# Side-chain swaps in a nanobody against a Kushneria DUF3253 protein

The target was a DUF3253 domain-containing protein from Kushneria, or possibly one domain of it.

Target sequence: MSDVSEHAIADTLMALAHRRGRDKSFCPSEAARTLFDESHWREHMADVRQVAADLARQGRLDMLSRGSLLSPDVAHSGPIRLRLC

Starting nanobody, numbered sequentially along the chain: QVKLQQSGGGLVQPGGSLRLSCAASESIDSFYASGWYRQAPGNQRELVATILSSGTTIYADSVKGRFTISRDNAKNTVYLQMNNLEPGDTAVYYCNLIELGPEGKNDDYWGQGTQVTVSS

In silico complex, binder last:
Amino acid sequence: MSDVSEHAIADTLMALAHRRGRDKSFCPSEAARTLFDESHWREHMADVRQVAADLARQGRLDMLSRGSLLSPDVAHSGPIRLRLC
Amino acid sequence: QVKLQQSGGGLVQPGGSLRLSCAASESIDSFYASGWYRQAPGNQRELVATILSSGTTIYADSVKGRFTISRDNAKNTVYLQMNNLEPGDTAVYYCNLIELGPEGKNDDYWGQGTQVTVSS
């Protein structure tokens, strides 16, 4: 993943977080769907999840599963959601 | 409702240049992302370039270093400068504006498409 793509993903995740506000969570796939074409956005999901975890380590986003906070440093299987801290 | 008017396509020889324009009927400052997509016959539509409201840009690997996306907010216009064109760049090019939605669904606005043909 290029440095530009990482920056664009982070910008988009934060823009979505601010758009939804502190009271609502959103799916990481919304960033991929915004930045990449409709037929290929899934292939960027690993990069999106990595950037989301980096933002969570910085204290900028919460990572959630069914409303419960997740550590960005622990592997998690299953769906996650993101929210503005 | 935003309307997008594209211009600037055409026929060009390999190695040539074209500049595509996409004029919006209202201010592009309110949109999160502006971009160009292309579709060649028999292929799916693919991203070419995106510029975010922050100024951050993304390019497809196949056009990196040859294409430049930019915008002029005073003219409500997004540009794609295409240099060193190759036959593989032949496609219909579509501009796109994206407005982020409060309920998890973005609003997309698409131009009418303009043909770019690079013939050897």

All structures here were modelled, so every effect on binding is a prediction rather than a measurement.

## CDR2 near Asp11, and the CDR3 loop

The first design made the swap T56L in the binder's CDR2, where Thr56 lay against the target's His7 and Ala8 and hydrogen-bonded to Asp11. With leucine there, binding was predicted to be far poorer, and the starting sequence remained the incumbent, the best design so far. The model could not place the variant reliably. Leucine is larger than threonine and has no hydroxyl, so it probably made an awkward neighbour for the aspartate.

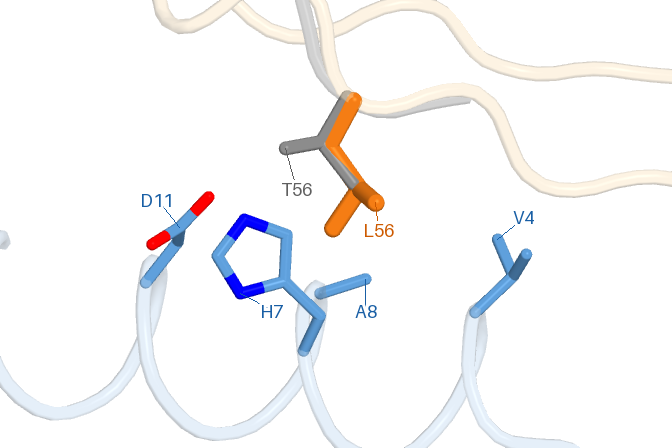
T56L beside the target's His7, Ala8 and Asp11, with the old side chain gray, the new one orange and target residues blue. These views use one predicted model apiece and draw its polar contacts as dashes; a bond that most other predictions lack is treated as absent in the text.

N106Q lengthened a CDR3 side chain that hydrogen-bonded to the target's Thr34. This swap greatly weakened predicted binding and was dropped. No dependable complex emerged. Glutamine keeps the amide but carries it one carbon farther out, which may have spoiled the bond with the loop arranged as it then was.

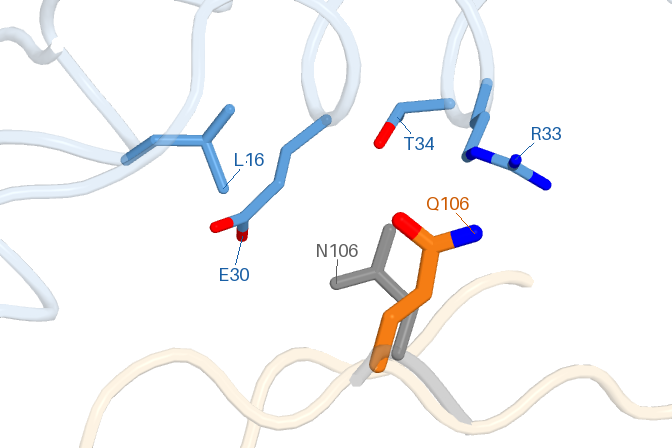
N106Q with the target's Glu30, Arg33 and Thr34.

Next door, K105G removed a CDR3 lysine that had no lasting contact with the target. The modelled interaction was reinforced, and this design became the incumbent. Gly105 only grazed the target's Arg20 and Glu30, too little to explain the gain. Glycine may have let the loop bend more comfortably, or it may have helped to remove a positive charge near the target's arginines.

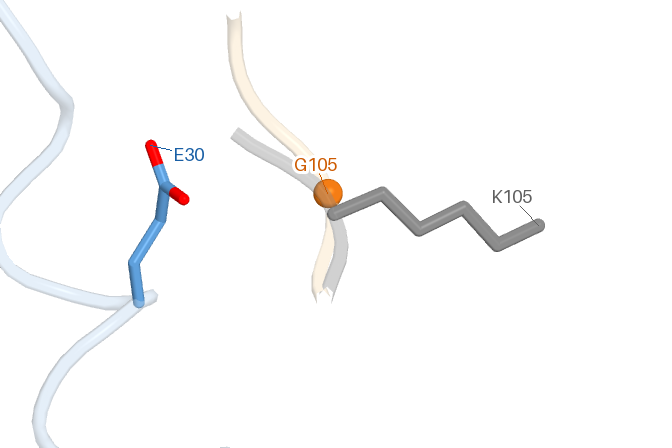
K105G near the target's Glu30.

L52G and P102A came together. The binder's Leu52, in CDR2, rested on the target's Ala8 and Leu35, while Pro102, in CDR3, lay against Arg19 and made a backbone hydrogen bond to Lys24. Once both swaps were in, predicted affinity was much lower, and neither was kept. The binder had no clear position on the target. One swap deleted a hydrophobic contact and the other loosened a loop, so either could have been responsible.

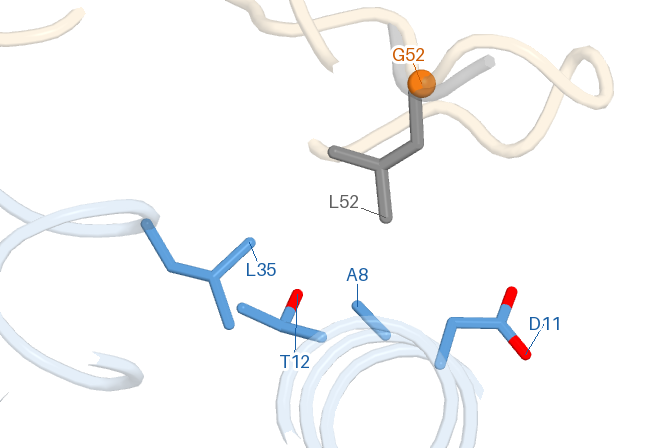
L52G with the target's Ala8, Asp11, Thr12 and Leu35.

T56I returned to the binder's threonine, still touching the target's His7 and Ala8 and bonded to Asp11. With isoleucine, binding was expected to be much poorer, so the incumbent stayed. Again the docking was uncertain. Isoleucine preserves threonine's branching close to the backbone, which suggested that this shape could not make up for added bulk and a missing hydroxyl.

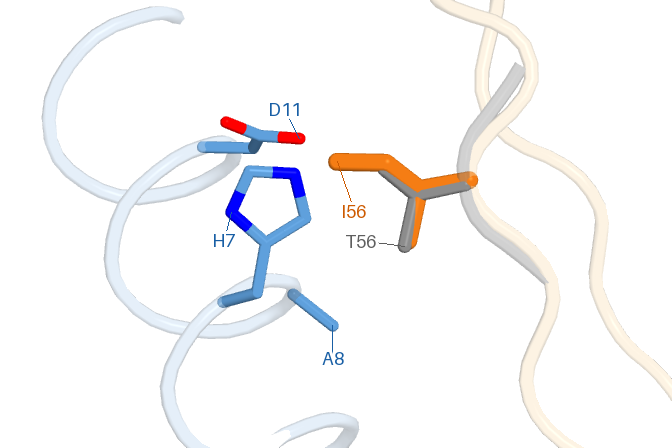
T56I beside the target's His7, Ala8 and Asp11.

## CDR1 and CDR2 along the target's helices

Y32I replaced a CDR1 tyrosine that covered the target's Thr12, Ala15 and Thr34 and hydrogen-bonded to both the side chain and backbone of Thr12. The swap sharply weakened computed binding and was discarded. The model found no convincing arrangement. Isoleucine is hydrophobic, but it probably lacked the reach and flat face needed to span residues from two separate stretches of the target.

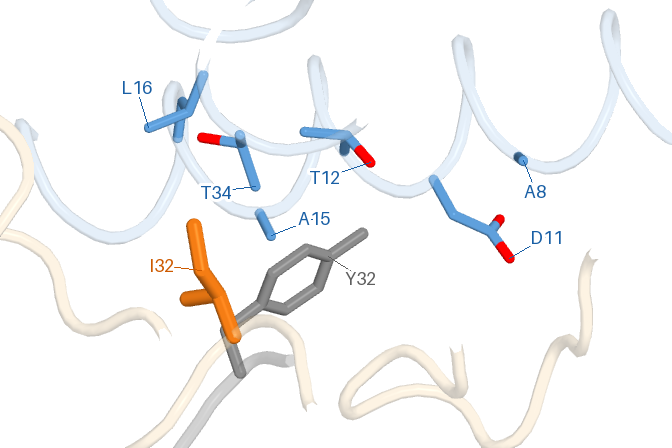
Y32I among the target's Thr12, Ala15, Leu16 and Thr34.

The next design paired Y32R with E103V. Tyr32 had those same contacts, and the binder's Glu103, in CDR3, leaned on the target's Lys24 and formed a salt bridge with it. The pair badly undermined the predicted interaction, and the incumbent held. No reliable binding mode was found. Arginine would have brought positive charge onto a largely nonpolar patch near the target's Arg19, while valine could not keep the salt bridge. Their effects could not be separated.

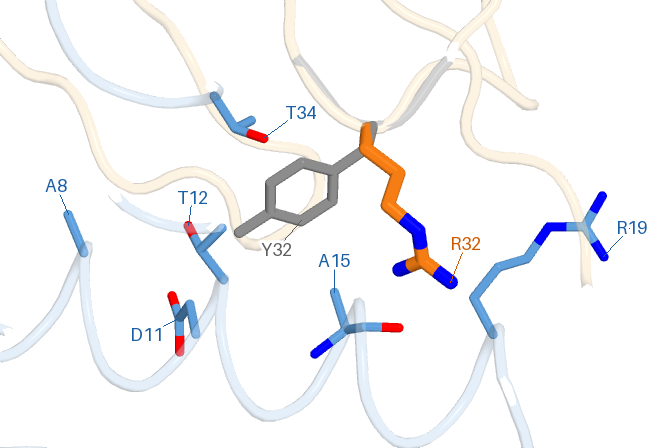
Y32R with the target's Thr12, Ala15, Arg19 and Thr34.

S53D put an acid in CDR2, in place of a serine with no consistent target contact. With aspartate in the sequence, predicted affinity was higher, and this design took over as the incumbent. Asp53 formed a salt bridge with the target's Arg19, and the binder shifted on the surface. Its Tyr32 left Thr12, losing both hydrogen bonds, and settled against Leu16 and Arg19. The framework's Tyr37 gained a hydrogen bond to the backbone of the target's Thr34. The charge pair probably favored this new seating, so the benefit may have extended well beyond one bond.

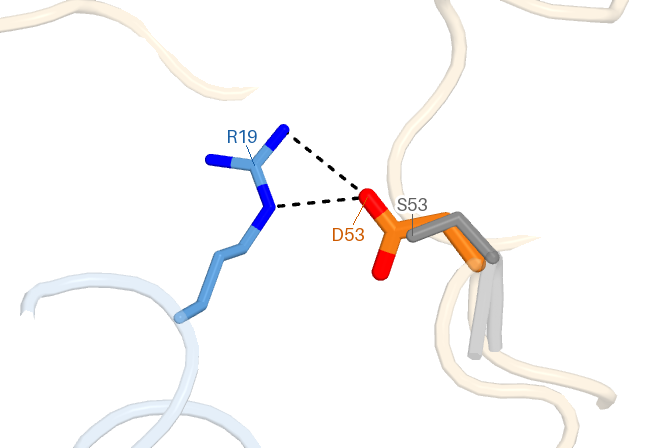
S53D and the target's Arg19.

Y32G and L100E were then tried together. The binder's Tyr32 now sat on the target's Leu16, Arg19 and Thr34, and its CDR3 residue Leu100 also lay against Arg19. With both swaps, binding was predicted to be far poorer, and both were dropped. The complex could not be modelled with confidence. An acid near an arginine can look attractive, but this design also stripped out the ring and the leucine that packed around it. That loss plausibly outweighed any attraction, though neither swap was isolated here.

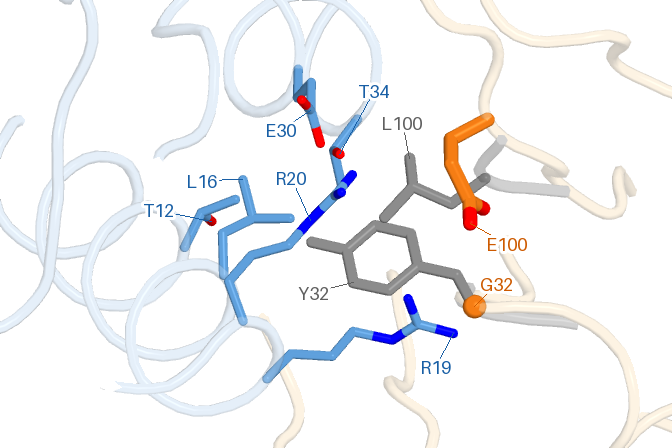
Y32G and L100E with the target's Leu16, Arg19, Arg20 and Thr34.

T56R changed a binder threonine that, since the shift, only brushed the target's Asp11. Arginine greatly weakened predicted binding and was not kept. No trustworthy placement appeared, despite the chance of a salt bridge. The threonine no longer had its hydrogen bond to lose, so that could not explain this result. Leucine, isoleucine and arginine are all larger than threonine, making limited room a reasonable shared explanation.

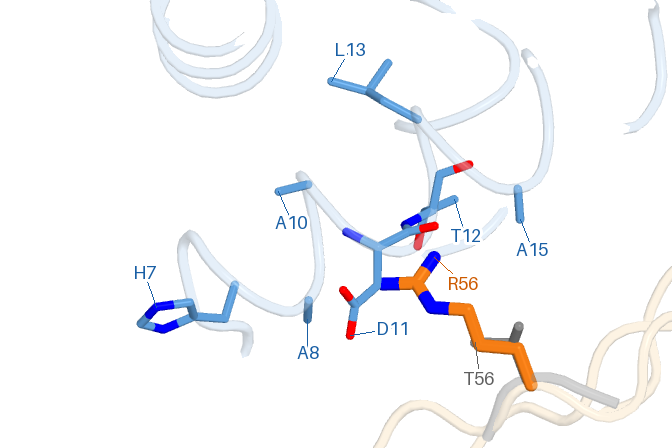
T56R near the target's Ala8, Asp11 and Thr12.

A33L enlarged a CDR1 alanine that made no regular contact with the target. The computed interaction was severely undermined, leaving the incumbent in place. The variant did not dock in any well-defined way, and there was no lost contact to blame. Leucine may have crowded the binder's own loops or displaced the neighbouring ring at position 32.

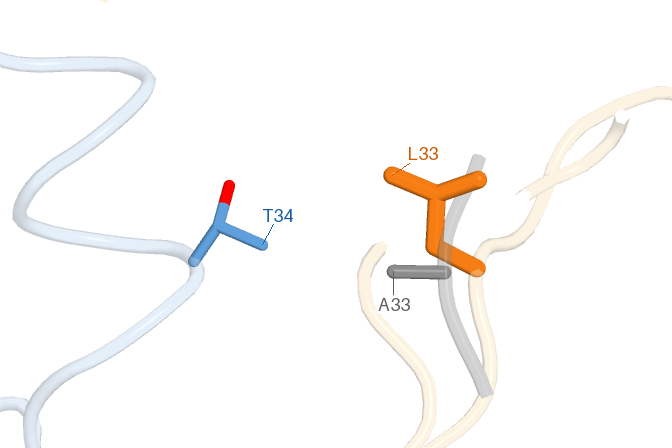
A33L near the target's Thr34.

I58T altered a CDR2 isoleucine that nestled against the target's Ala8 and Leu35. Once threonine was in, expected affinity was much lower, and the swap was set aside. The model could not settle on a complex. Threonine is smaller and more polar, so it probably covered these two hydrophobic residues poorly and offered them a hydroxyl their side chains could not use.

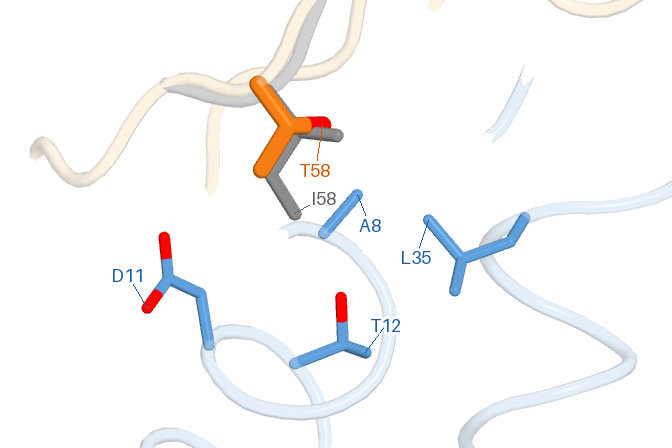
I58T with the target's Ala8 and Leu35.

## CDR1 and CDR3 around Arg19 and Glu30

Y32F and N106M were combined in one design. The binder's Tyr32 contacted the target's Leu16, Arg19 and Thr34, while Asn106 by now lay against Arg33. With these swaps, binding was predicted to be better, and both passed into the new incumbent. Phe32 kept the ring's contacts and added Ala15, and Met106 stretched along both Glu30 and Arg33. Elsewhere in the binder, Ser30 gained a backbone hydrogen bond to the target's Arg19, and Leu52 picked up Thr12 and Ala15.

Tyrosine's hydroxyl had already lost its bonds to Thr12, so it was probably dispensable. Methionine, for its part, can pack along the carbon stems of charged side chains. Either change, or both, could have produced the gain.

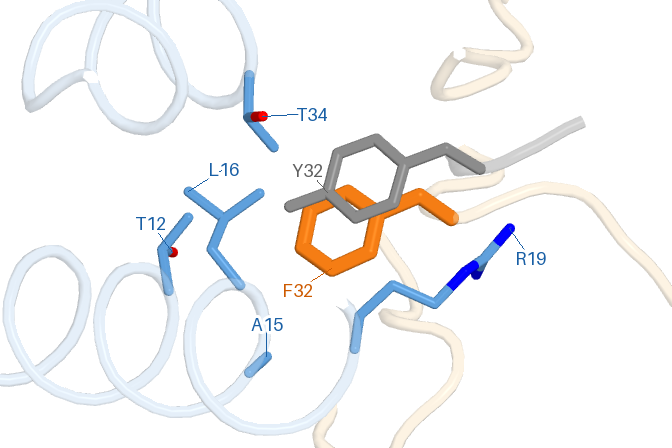
Y32F with the target's Ala15, Leu16, Arg19 and Thr34.

G104D and M106Q both changed CDR3. Gly104 had only glancing contact with the target's Arg20 and Glu30, and Met106 lay along Glu30 and Arg33. The pair left predicted binding about as it was, so the incumbent kept its place.

Asp104 formed a salt bridge with the target's Arg81 and hydrogen-bonded to the backbone of Cys27. Its own backbone bonded to Arg33, but it also pressed against the like-charged Glu30. Gln106 hydrogen-bonded to Thr34 and the backbone of Glu30, while the binder's Asp53 lost its packing against Arg19. The new bonds may have been offset by repulsion, lost packing and the cost of shedding water from polar groups. Glutamine at 106 was tolerated here, so its earlier failure seemed to depend on context.

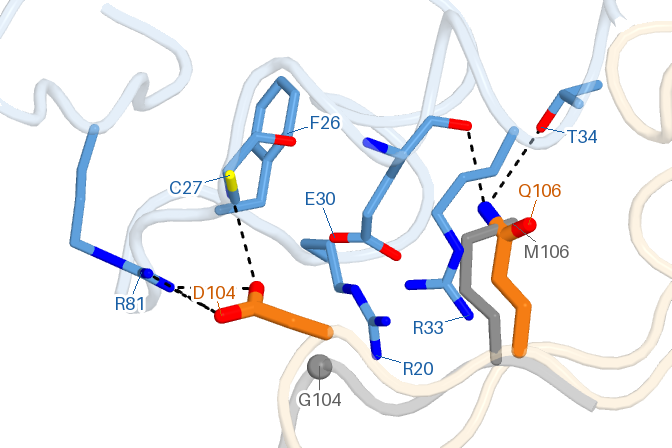
G104D and M106Q with the target's Cys27, Glu30, Arg33, Thr34 and Arg81.

G101W and P102N changed adjacent CDR3 residues. Gly101 made a backbone hydrogen bond to the target's Arg20, and Pro102 lightly touched Arg20 and Lys24. Together the swaps heavily undermined the predicted interaction and were dropped. No credible pose resulted. Glycine and proline often define a turn, so replacing both may have reshaped the loop, although tryptophan's bulk alone could also have done it.

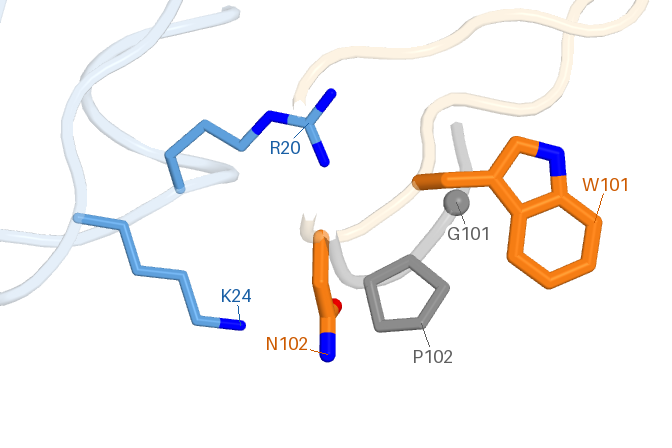
G101W and P102N beside the target's Arg20 and Lys24.

F32G removed the binder's ring from the target's Ala15, Leu16, Arg19 and Thr34. With glycine there, predicted affinity was far lower, and the incumbent stood. The binder adopted a different pose, in which Gly32 merely skimmed the target's Cys27 and Arg81. As a single swap, this was good evidence that the ring helped hold the binder in position.

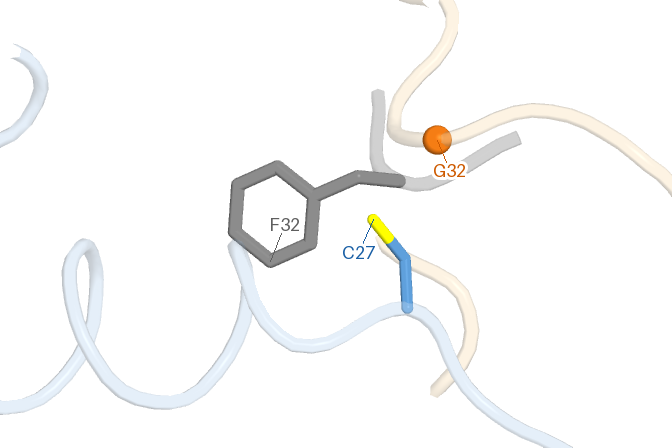
F32G and the target's Cys27.

F32P replaced the same ring, and its four target contacts, with proline. Binding was expected to be much poorer, and phenylalanine stayed. The model gave no dependable placement. Proline's small ring folds back onto the backbone, so it probably could not reach across the patch and may also have distorted CDR1.

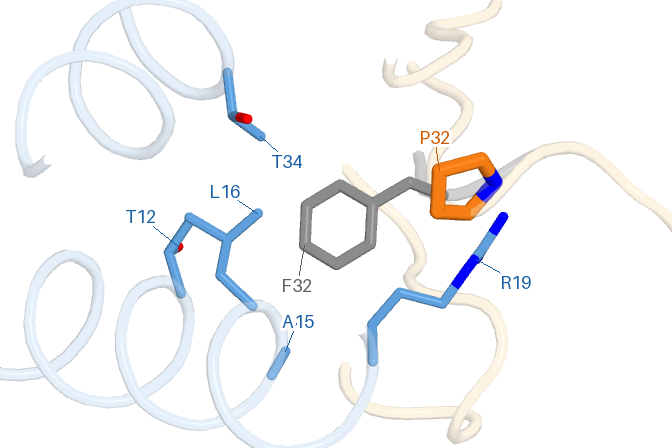
F32P with the target's Ala15, Leu16, Arg19 and Thr34.

F32W and A33Q enlarged two CDR1 neighbours. Phe32 covered the target's Ala15, Leu16, Arg19 and Thr34, and Ala33 just reached Thr34. The pair greatly weakened modelled binding and was not adopted. The binder's position was again unresolved. Tryptophan may have been too large, but enlarging position 33 had already been costly on its own, so this design could not rule tryptophan out.

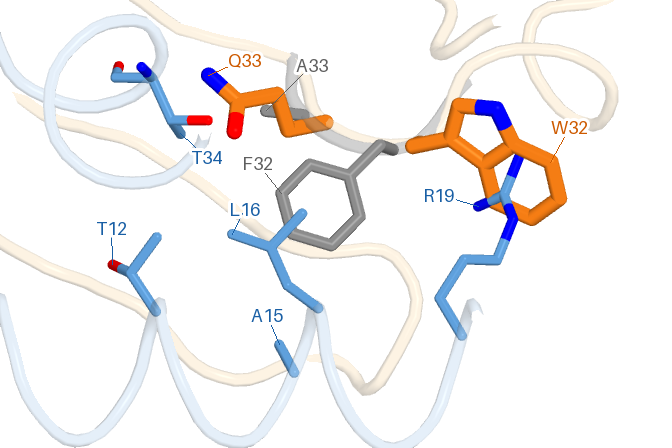
F32W and A33Q with the target's Ala15, Leu16, Arg19 and Thr34.

## The interface as a whole

The best design carried Y32F, S53D, K105G and N106M. It was predicted to bind far better than the starting nanobody, and its interface was modelled with confidence.

Final sequence: QVKLQQSGGGLVQPGGSLRLSCAASESIDSFFASGWYRQAPGNQRELVATILDSGTTIYADSVKGRFTISRDNAKNTVYLQMNNLEPGDTAVYYCNLIELGPEGGMDDYWGQGTQVTVSS

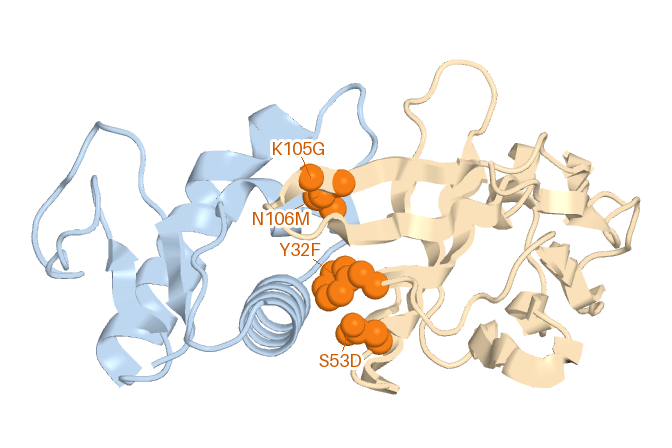
The final complex, with the target pale blue, the binder pale orange and side chains that differ from the start as orange spheres.

The predictions favored a phenyl ring at binder position 32, spanning the target's Ala15, Leu16, Arg19 and Thr34, and an acid at 53 to pair with Arg19. Hydrophobic side chains surrounded this centre: Leu52 on the target's Thr12 and Ala15, Ile58 on Ala8 and Leu35, and Leu100 on Leu16, Arg19 and Arg20. Of those three, only Ile58 was tested alone. The binder's framework also contributed, with Tyr37 bonded to the backbone of the target's Thr34 and Arg45 paired with Asp37, though neither was varied.

In CDR3, the models favored glycine at 105 and keeping the Gly101–Pro102 stretch. Position 106 accepted methionine or, alongside Asp104, glutamine, and that extra polar bonding brought no clear gain. The predictions argued against enlarging Ala33 or Thr56, making position 58 smaller and polar, or giving up the aromatic ring at 32.